An arginine on a loop of 4-hydroxybenzoyl-CoA thioesterase offers the starting antibody Fv a positive charge, a long stem to pack against and an accessible backbone. All structures and outcomes here come from computational prediction of the interface, not from measurement.

Target: MTKTFTLKRQVEFNHCDMAGIVFYPRYFEMISSSIERFFADAMEFSWGEMRQTDGGMGTPMGSIDVRFRAPSRLGEWLEFTVFIKRLGTSSATFDLACASNDETRFTGSATVVYANTSTGKSAPWPNSLRSKMSTYLMSPTP

Starting Fv: VH: QVQLQESGAEVMKPGASVKISCKATGYTFTLYAMEWMKQRPGGGLEYIGEIDLRNGLTYYNEKFKGKATFTADTSSNTAYMQLSSLTSEDSAVYYCARVAKAGFYWGQGTTLTVSS VL: DIELTQSPATLSVTPGDSVSLSCRASQSLVRFLHWYQQKSHEPPRLLIKYASTLVSGIPSRFSGSGSGTDFTLSINSVETEDFGMYFCGQIHIGPPTFGGGTKLEIK

Predicted structure:
């Protein structure tokens, strides 16, 4: 059964421009935090733990694409949902959705690579991590 | 109250171009994207693309690149879609839309008929 | 892109019949699938959100079920006002996509 990872975040003053509307750099920070929470809470293998693995592993981002649809305002609660669209040997593509009261604020896609952050060399996902990630993969059922 | 008012039905000849308008009221026009959809008779909706009205940047579904062009006039709160080099495959109802709860606010639709 | 396949294409019934409409997704949507009604010459109207949540103001004869890739819209005791087109759609994963629709028509 495919799982989803969802978290909520309130729009605060530091997220907003002078009009009280979230501007795009703050959304990217929220996206990064959502991926971090996915690994920490859903995978139980945080970025901090990756740094202690095999000489310093991490998940550097290879690409990100976002389509903004509606503004988010100070005080609103945003719901971020993380889907795994594709799970490769050493990479993963997330689809991300952000909504408030069922109104889509943006949709996005981000690809990360499991890699040694000192050398830049990619590595296969650890077997236990890959198994957990696969339960969040939105592949067609057989 | 969000309202999207499209221009009226069009009958066009193959090879022509048409420009469909969508006038928005009831919300701040420049804070939302405007989405465009195509629906052939008896068929489902196809996403054409969007224009981000904050900055004028456009995104087109690959199928519609070179066919559709989005513009807007923020002084009149009106978005436009131009369809070029019309063929019978372009005969459809065209909707402008803005995100809503679990869906969209829709224009009333513009029927385009392309016939020789 | 997520493909949504609806069946049957047409459903001919008499008022008072109960019907079920099917929607199959090319990838698991979990429960991120919505159902819409479209009357002739009108834009779509939201009926069911998140696979099974009835939208306020929609008659209780409408219900939704399913998750993952297989979803069903059910209408218990069809009324004459229910004839029209029904679409499933998703707006959360990549570009918005919709099924080809099921036409509910009077027998």
């Amino acid at each position: 059964m495919t799982k989803t990872f969802t978290l909520k975040r309130q729009v605060e003053f530091n997220h907003c421009d002078m009009a009280g509307i979230v501007f795009y750099p703050r959304y990217f920070e929220m996206i990064s935090s959502s991926i971090e929470r996915f690994f920490a809470d859903a995978m139980e293998f945080s970025w901090g733990e990756m740094r202690q693995t095999d000489g310093g592993m991490g998940t550097p981002m290879g690409s990100i694409d976002v389509r903004f649809r509606a503004p988010s305002r100070l005080g609103e609660w945003l719901e971020f949902t993380v889907f795994i669209k594709r799970l490769g040997t050493s990479s993963a593509t997330f689809d991300l959705a952000c909504a408030s009261n069922d109104e889509t604020r943006f949709t996005g896609s981000a690809t990360v690579v499991y890699a040694n952050t000192s050398t830049g060399k990619s590595a296969p996902w650890p077997n236990s991590l890959r198994s957990k990630m696969s339960t969040y993969l939105m592949s067609p059922t057989p | 109250q969000v309202q999207l008012q499209e221009s009226g039905a069009e009958v066009m000849k193959p090879g022509a171009s048409v420009k469909i308008s969508c006038k928005a009221t009831g919300y701040t026009f420049t804070l939302y994207a405007m989405e465009w959809m195509k629906q052939r008779p008896g068929g489902g909706l196809e996403y054409i693309g969007e224009i981000d009205l904050r900055n004028g940047l456009t995104y087109y579904n690959e199928k519609f690149k070179g066919k559709a062009t989005f513009t807007a006039d923020t002084s009149s709160n009106t978005a436009y879609m131009q369809l070029s080099s019309l063929t019978s495959e372009d005969s459809a109802v065209y909707y402008c839309a803005r995100v809503a709860k679990a869906g969209f606010y829709w224009g009333q639709g513009t029927t385009l008929t392309v016939s020789s | 892109d997520i493909e949504l396949t609806q069946s049957p294409a047409t459903l001919s019934v008499t008022p008072g019949d109960s019907v079920s409409l099917s929607c199959r997704a090319s990838q698991s949507l979990v429960r991120f699938l919505h159902w819409y009604q479209q009357k002739s010459h009108e834009p779509p109207r939201l009926l069911i959100k998140y696979a099974s949540t009835l939208v306020s103001g929609i008659p209780s004869r409408f219900s939704g079920s399913g998750s993952g890739t297989d979803f069903t819209l059910s209408i218990n005791s069809v009324e004459t006002e229910d004839f029209g087109m029904y679409f499933c759609g998703q707006i959360h994963i990549g570009p918005p996509t919709f099924g080809g629709g099921t036409k509910l028509e009077i027998k």

Binder residues carry H: (heavy) or L: (light) and are numbered sequentially along each chain; unprefixed residues belong to the target. That arginine, Arg69, begins with salt bridges to H:Glu35 and H:Glu50 and a backbone hydrogen bond to H:Ala33. Each mutant is built on and compared with the incumbent, the best design so far.

## Mutant 1: CDR-H2 and CDR-H3

Within the binder, H:Asp52Leu/H:Val99Leu sharply decreases predicted affinity. Beforehand, H:Val99 packs against Arg69 and H:Asp52 has no steady contact; afterwards, no reliable pose emerges. Leucine may crowd Arg69, but either replacement could be responsible. The starting design stays.

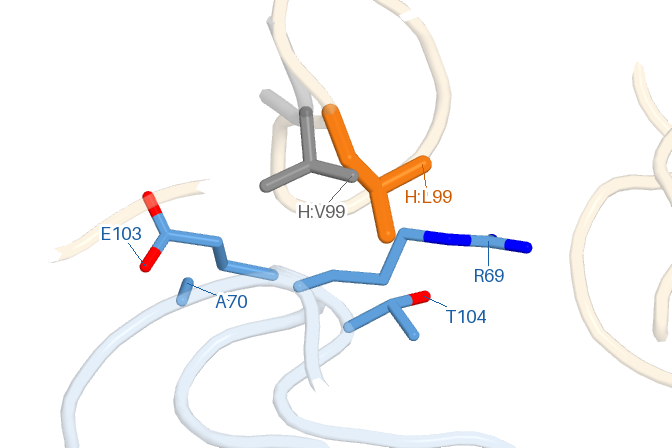
H:Val99Leu overlaid on the starting pose near Arg69 and Glu103, with the old side chain gray, the new one orange and target residues blue. The close-ups each come from a single predicted structure, whose polar contacts are dashed; only those that persist from model to model count as bonds in the text.

## Mutant 2: CDR-L3

In the L:His92Glu variant, the modelled hold on the target is stronger. Histidine grazes Leu96, Ala97 and Thr107; glutamate grazes these and Thr104. A carboxylate could suit the threonine hydroxyls, though such faint contacts do not explain the gain. This becomes the incumbent.

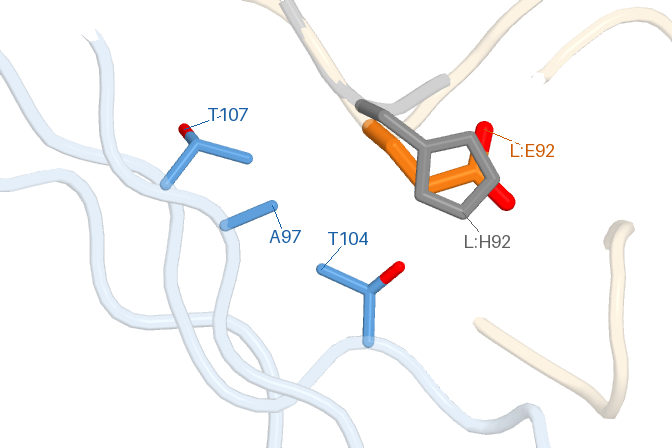
L:His92Glu beside Ala97, Thr104 and Thr107.

## Mutant 3: CDR-H2 and the base of CDR-H3

Bottom line on H:Arg54Tyr/H:Arg98Tyr: far poorer predicted binding. In the incumbent, H:Arg98 forms a salt bridge with Glu103, while H:Arg54 brushes Asp17, Ile21 and Val22. The mutant has no dependable pose. Removing positive charges near acidic residues is a plausible cause, though the two effects cannot be separated.

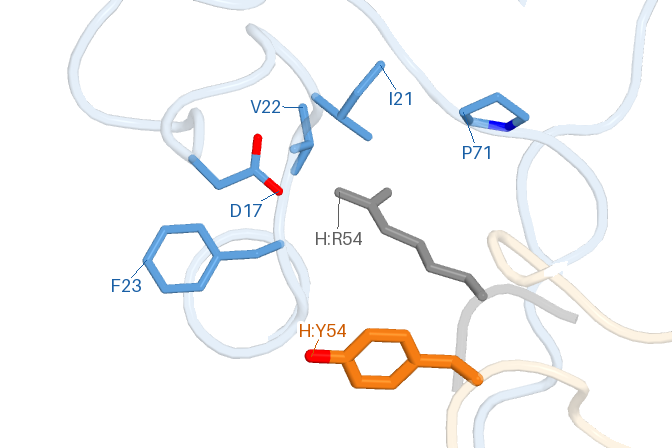
H:Arg54Tyr near Asp17, Ile21 and Val22.

## Mutant 4: CDR-H2 and CDR-L3

The H:Asp52Asn/L:Pro95Leu change increases computed affinity. Position H:52 skims Phe68 before and after, and L:Leu95 just reaches Arg67, where proline had no steady contact.

The larger shifts lie elsewhere. H:Glu50 switches its salt bridge from Arg69 to Arg67, and framework H:Tyr47 hydrogen-bonds to Arg67. Arg69 loses its packing with L:Pro96 but gains a backbone hydrogen bond from L:Ile91. Removing a charge or freeing the loop of a proline might permit this rearrangement. Both replacements carry forward, with neither credited alone.

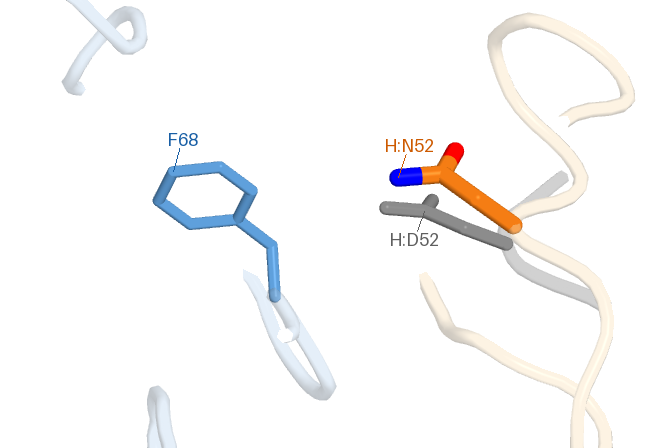
H:Asp52Asn beside Phe68.

## Mutant 5: CDR-H2

With H:Tyr59Glu, the predicted hold is much weaker. Glutamate still packs against Arg67, as tyrosine did, and adds a salt bridge. However, Arg67 loses its bonds to H:Tyr47 and H:Glu50, the latter returning to Arg69, and H:Lys101 leaves Asp102. The new acid seems to compete with an arrangement that the aromatic ring supports.

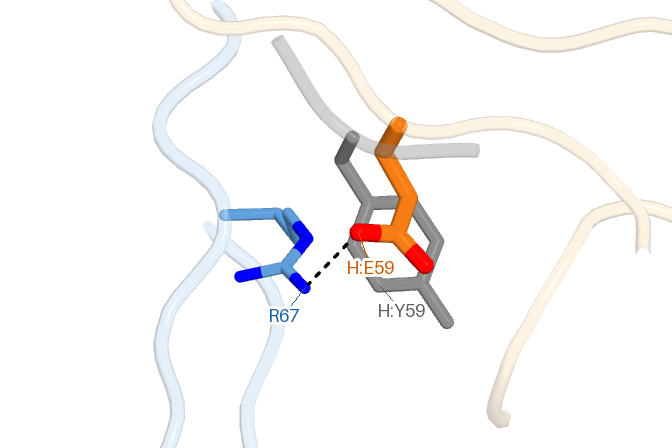
H:Tyr59Glu next to Arg67.

## Mutant 6: CDR-L3

Bottom line on L:Gly94Gln: improved predicted binding. Glutamine keeps glycine's backbone hydrogen bond to Arg67, packs against Lys85 and Asp95, and hydrogen-bonds to Asp95. L:Glu92 also gains a backbone hydrogen bond to Thr107. A long, neutral amide appears well suited to these oppositely charged strand residues. This is the new incumbent.

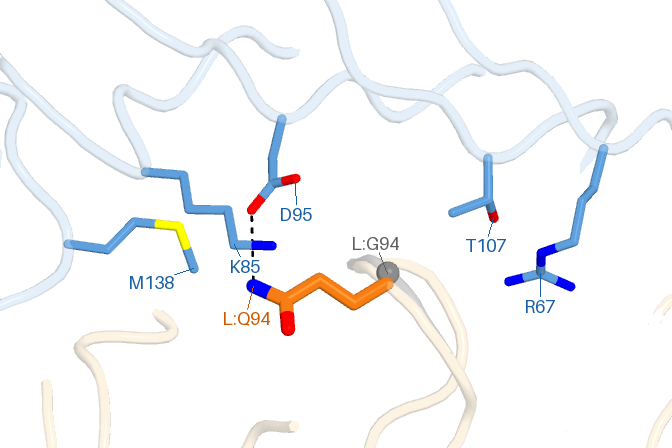
L:Gly94Gln among Arg67, Lys85 and Asp95.

## Mutant 7: two CDR-L3 positions

Within the binder, L:Glu92Thr/L:Gln94Gly lowers expected affinity. Threonine trades the Thr107 hydrogen bond for packing on Phe83. Glycine gives up glutamine's bonds and packing, merely grazing Asp95 and Thr107. H:Glu50 moves back to Arg69, which loses its bond to L:Ile91. Both replacements remove polar contacts and may share the cost.

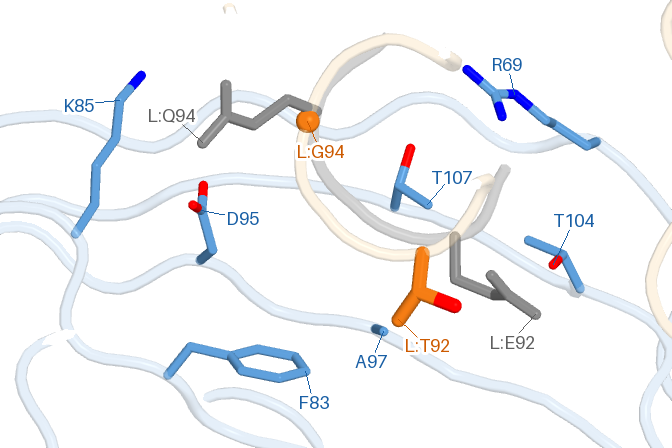
L:Glu92Thr/L:Gln94Gly near Phe83, Lys85, Asp95 and Thr107.

## Mutant 8: CDR-H1

In the H:Tyr32Arg variant, the computed hold is far weaker. Tyrosine rests on Ala70 and Pro71, whereas arginine yields no trustworthy pose. This small nonpolar patch probably suits a ring better than a flexible positive side chain, especially so close to Arg69.

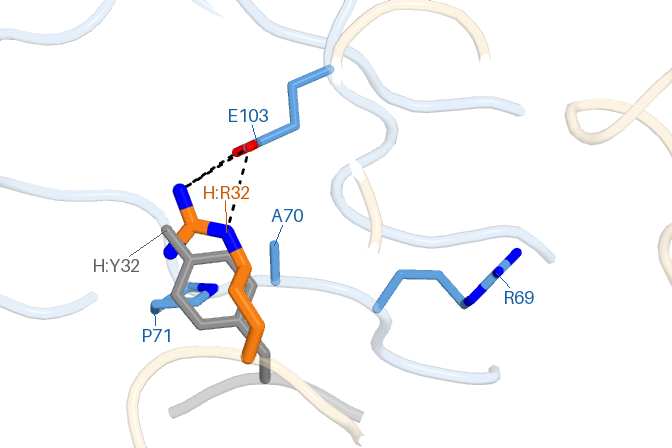
H:Tyr32Arg beside Arg69, Ala70 and Pro71.

## Mutant 9: CDR-H2

Bottom line on H:Glu50Asp: poorer modelled binding. Aspartate keeps the salt bridge with Arg67 but loses glutamate's packing against it, and the bond from L:Glu92 to Thr107 disappears. With charge conserved, the shorter reach is the likely cause.

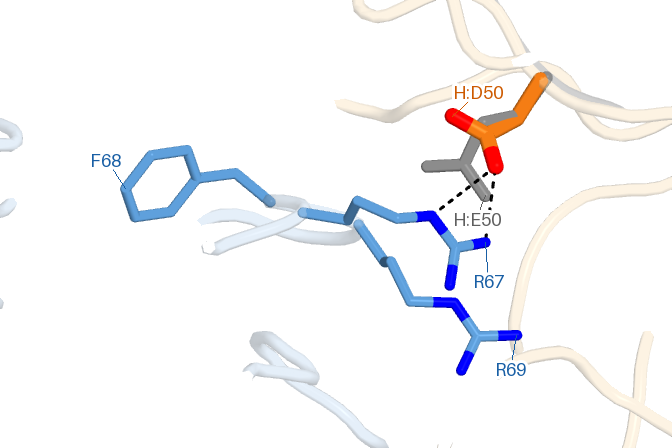
H:Glu50Asp near Arg67 and Arg69.

## Mutant 10: two CDR-H1 positions

The H:Leu31Tyr/H:Tyr32Leu change greatly decreases predicted affinity. In the incumbent, H:Leu31 packs on Ile21 and Pro71, and H:Tyr32 on Ala70 and Pro71. Exchanging them leaves no credible pose. The pair's composition is identical, so the placement of each shape around Pro71 appears to matter.

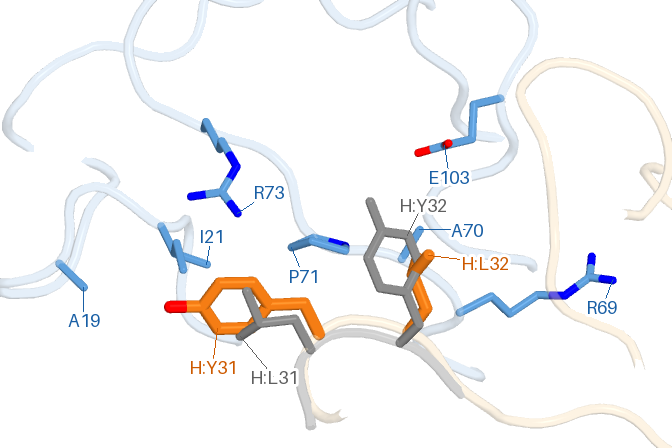
H:Leu31Tyr/H:Tyr32Leu overlaid on the incumbent's pose near Ile21, Ala70 and Pro71.

## Mutant 11: CDR-L3

With L:Leu95Met, the expected hold is essentially unchanged. Both side chains only graze Arg67, so this position seems to accept either flexible hydrophobic residue. The incumbent keeps leucine.

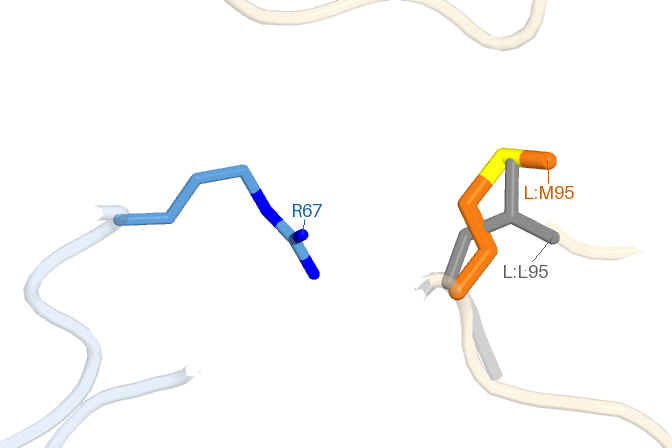
L:Leu95Met near Arg67.

## Mutant 12: CDR-L1

Bottom line on L:Gln27Asp: predicted binding about the same. Both residues pack against Met138, and the new charge finds no salt-bridge partner, which may explain the indifference. Glutamine stays.

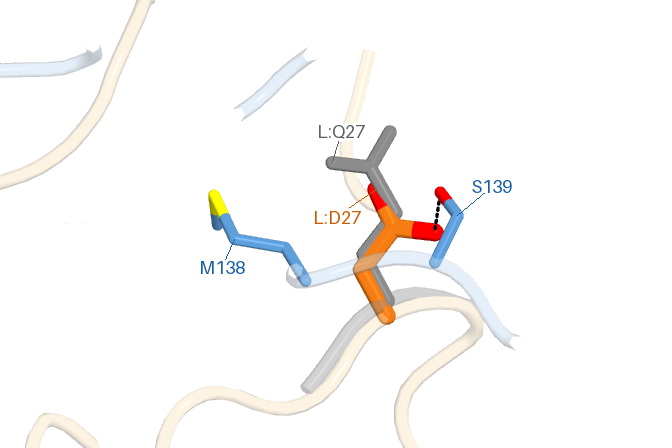
L:Gln27Asp beside Met138 and Ser139.

## Mutant 13: CDR-H1 and CDR-L1

Within the binder, H:Ala33Val/L:Ser28Met decreases computed affinity. Valine preserves alanine's packing and backbone hydrogen bond with Arg69. Methionine likewise preserves serine's packing on Thr2 and Met138 and its backbone bond to Met138. Elsewhere, the incumbent's salt bridge between H:Arg54 and Asp17 is lost. Branched valine might nudge the heavy-chain loops, but the local contacts leave the cause open.

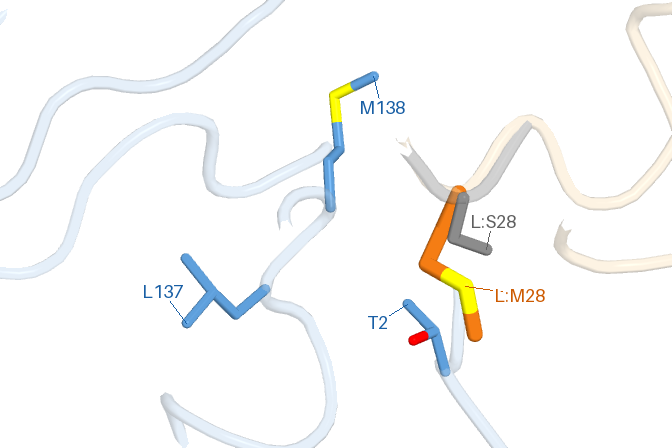
L:Ser28Met near Thr2 and Met138.

## Mutant 14: CDR-L3

In the L:Glu92Thr variant, the modelled hold is weaker. Threonine again packs on Phe83 and loses the Thr107 bond. H:Glu50 reverts to Arg69, H:Arg54 parts from Asp17 and H:Lys101 from Asp102; new packing of H:Val99 on Glu103 does not compensate. This replacement is thus costly even with L:Gln94 present, and could account for some of mutant 7's decline.

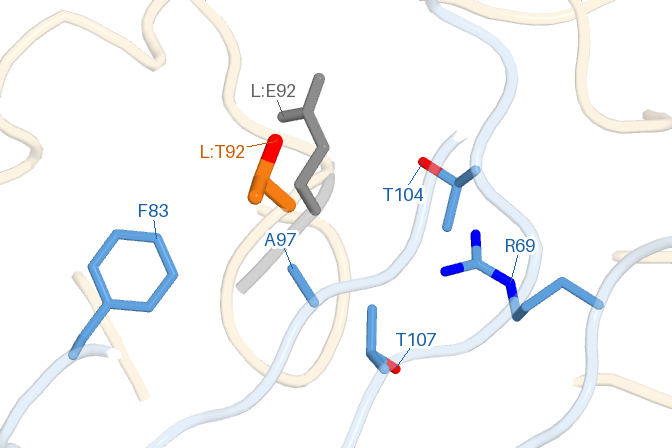
L:Glu92Thr among Phe83, Thr104 and Thr107.

## Mutant 15: CDR-L1 and CDR-L2

Bottom line on L:Ser28Trp/L:Tyr50Asn: predicted binding is practically unaffected. Tryptophan keeps serine's contacts with Thr2 and Met138 and extends to Ser139 and Pro140. Asparagine replaces tyrosine's packing on Asp102 with a hydrogen bond. The effects may both be small or may cancel, and the incumbent stands.

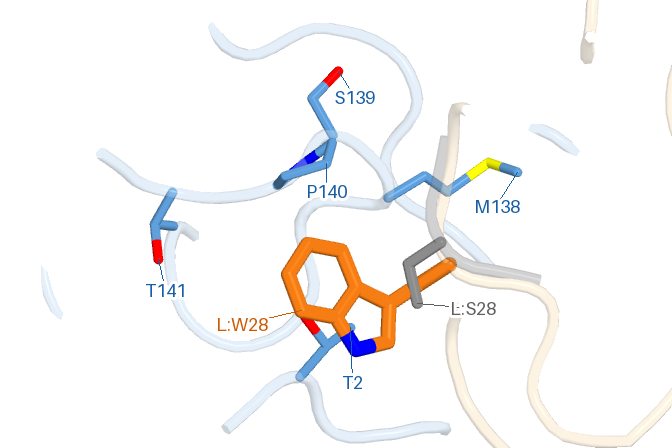
L:Ser28Trp beside Thr2, Met138, Ser139 and Pro140.

## The resulting design

The best design is mutant 6, carrying H:Asp52Asn/L:His92Glu/L:Gly94Gln/L:Pro95Leu. It has a confidently modelled interface and is predicted to bind far better than the start.

Final Fv: VH: QVQLQESGAEVMKPGASVKISCKATGYTFTLYAMEWMKQRPGGGLEYIGEINLRNGLTYYNEKFKGKATFTADTSSNTAYMQLSSLTSEDSAVYYCARVAKAGFYWGQGTTLTVSS VL: DIELTQSPATLSVTPGDSVSLSCRASQSLVRFLHWYQQKSHEPPRLLIKYASTLVSGIPSRFSGSGSGTDFTLSINSVETEDFGMYFCGQIEIQLPTFGGGTKLEIK

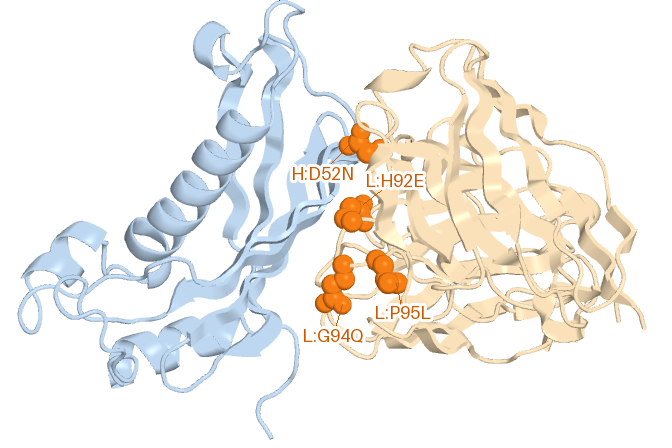
The final complex, with the target pale blue, the binder pale orange and the replaced side chains as orange spheres.

## What this target wants

The predictions favor a separate acidic partner for each central arginine: H:Glu35 for Arg69, and the full length of H:Glu50 for Arg67, supported by H:Tyr47 and H:Tyr59. Along the strands, they favor glutamate at L:92 near Thr107 and glutamine at L:94 reaching Lys85 and Asp95.

Around Pro71, they favor leucine at H:31 and an aromatic ring at H:32. Compact H:Ala33 and H:Val99 beside Arg69, and positive H:Arg54 and H:Arg98 facing Asp17 and Glu103, look worth keeping, though each was changed only within a pair. L:Phe32 and L:Ile93 pack on Phe83 but remain untested. Positions L:27 and L:95 tolerate the alternatives tried.

The models argue against an extra acid at H:59, a shorter one at H:50, arginine at H:32 and threonine at L:92. A new local contact is a poor trade when it disturbs the network around Arg67 and Arg69.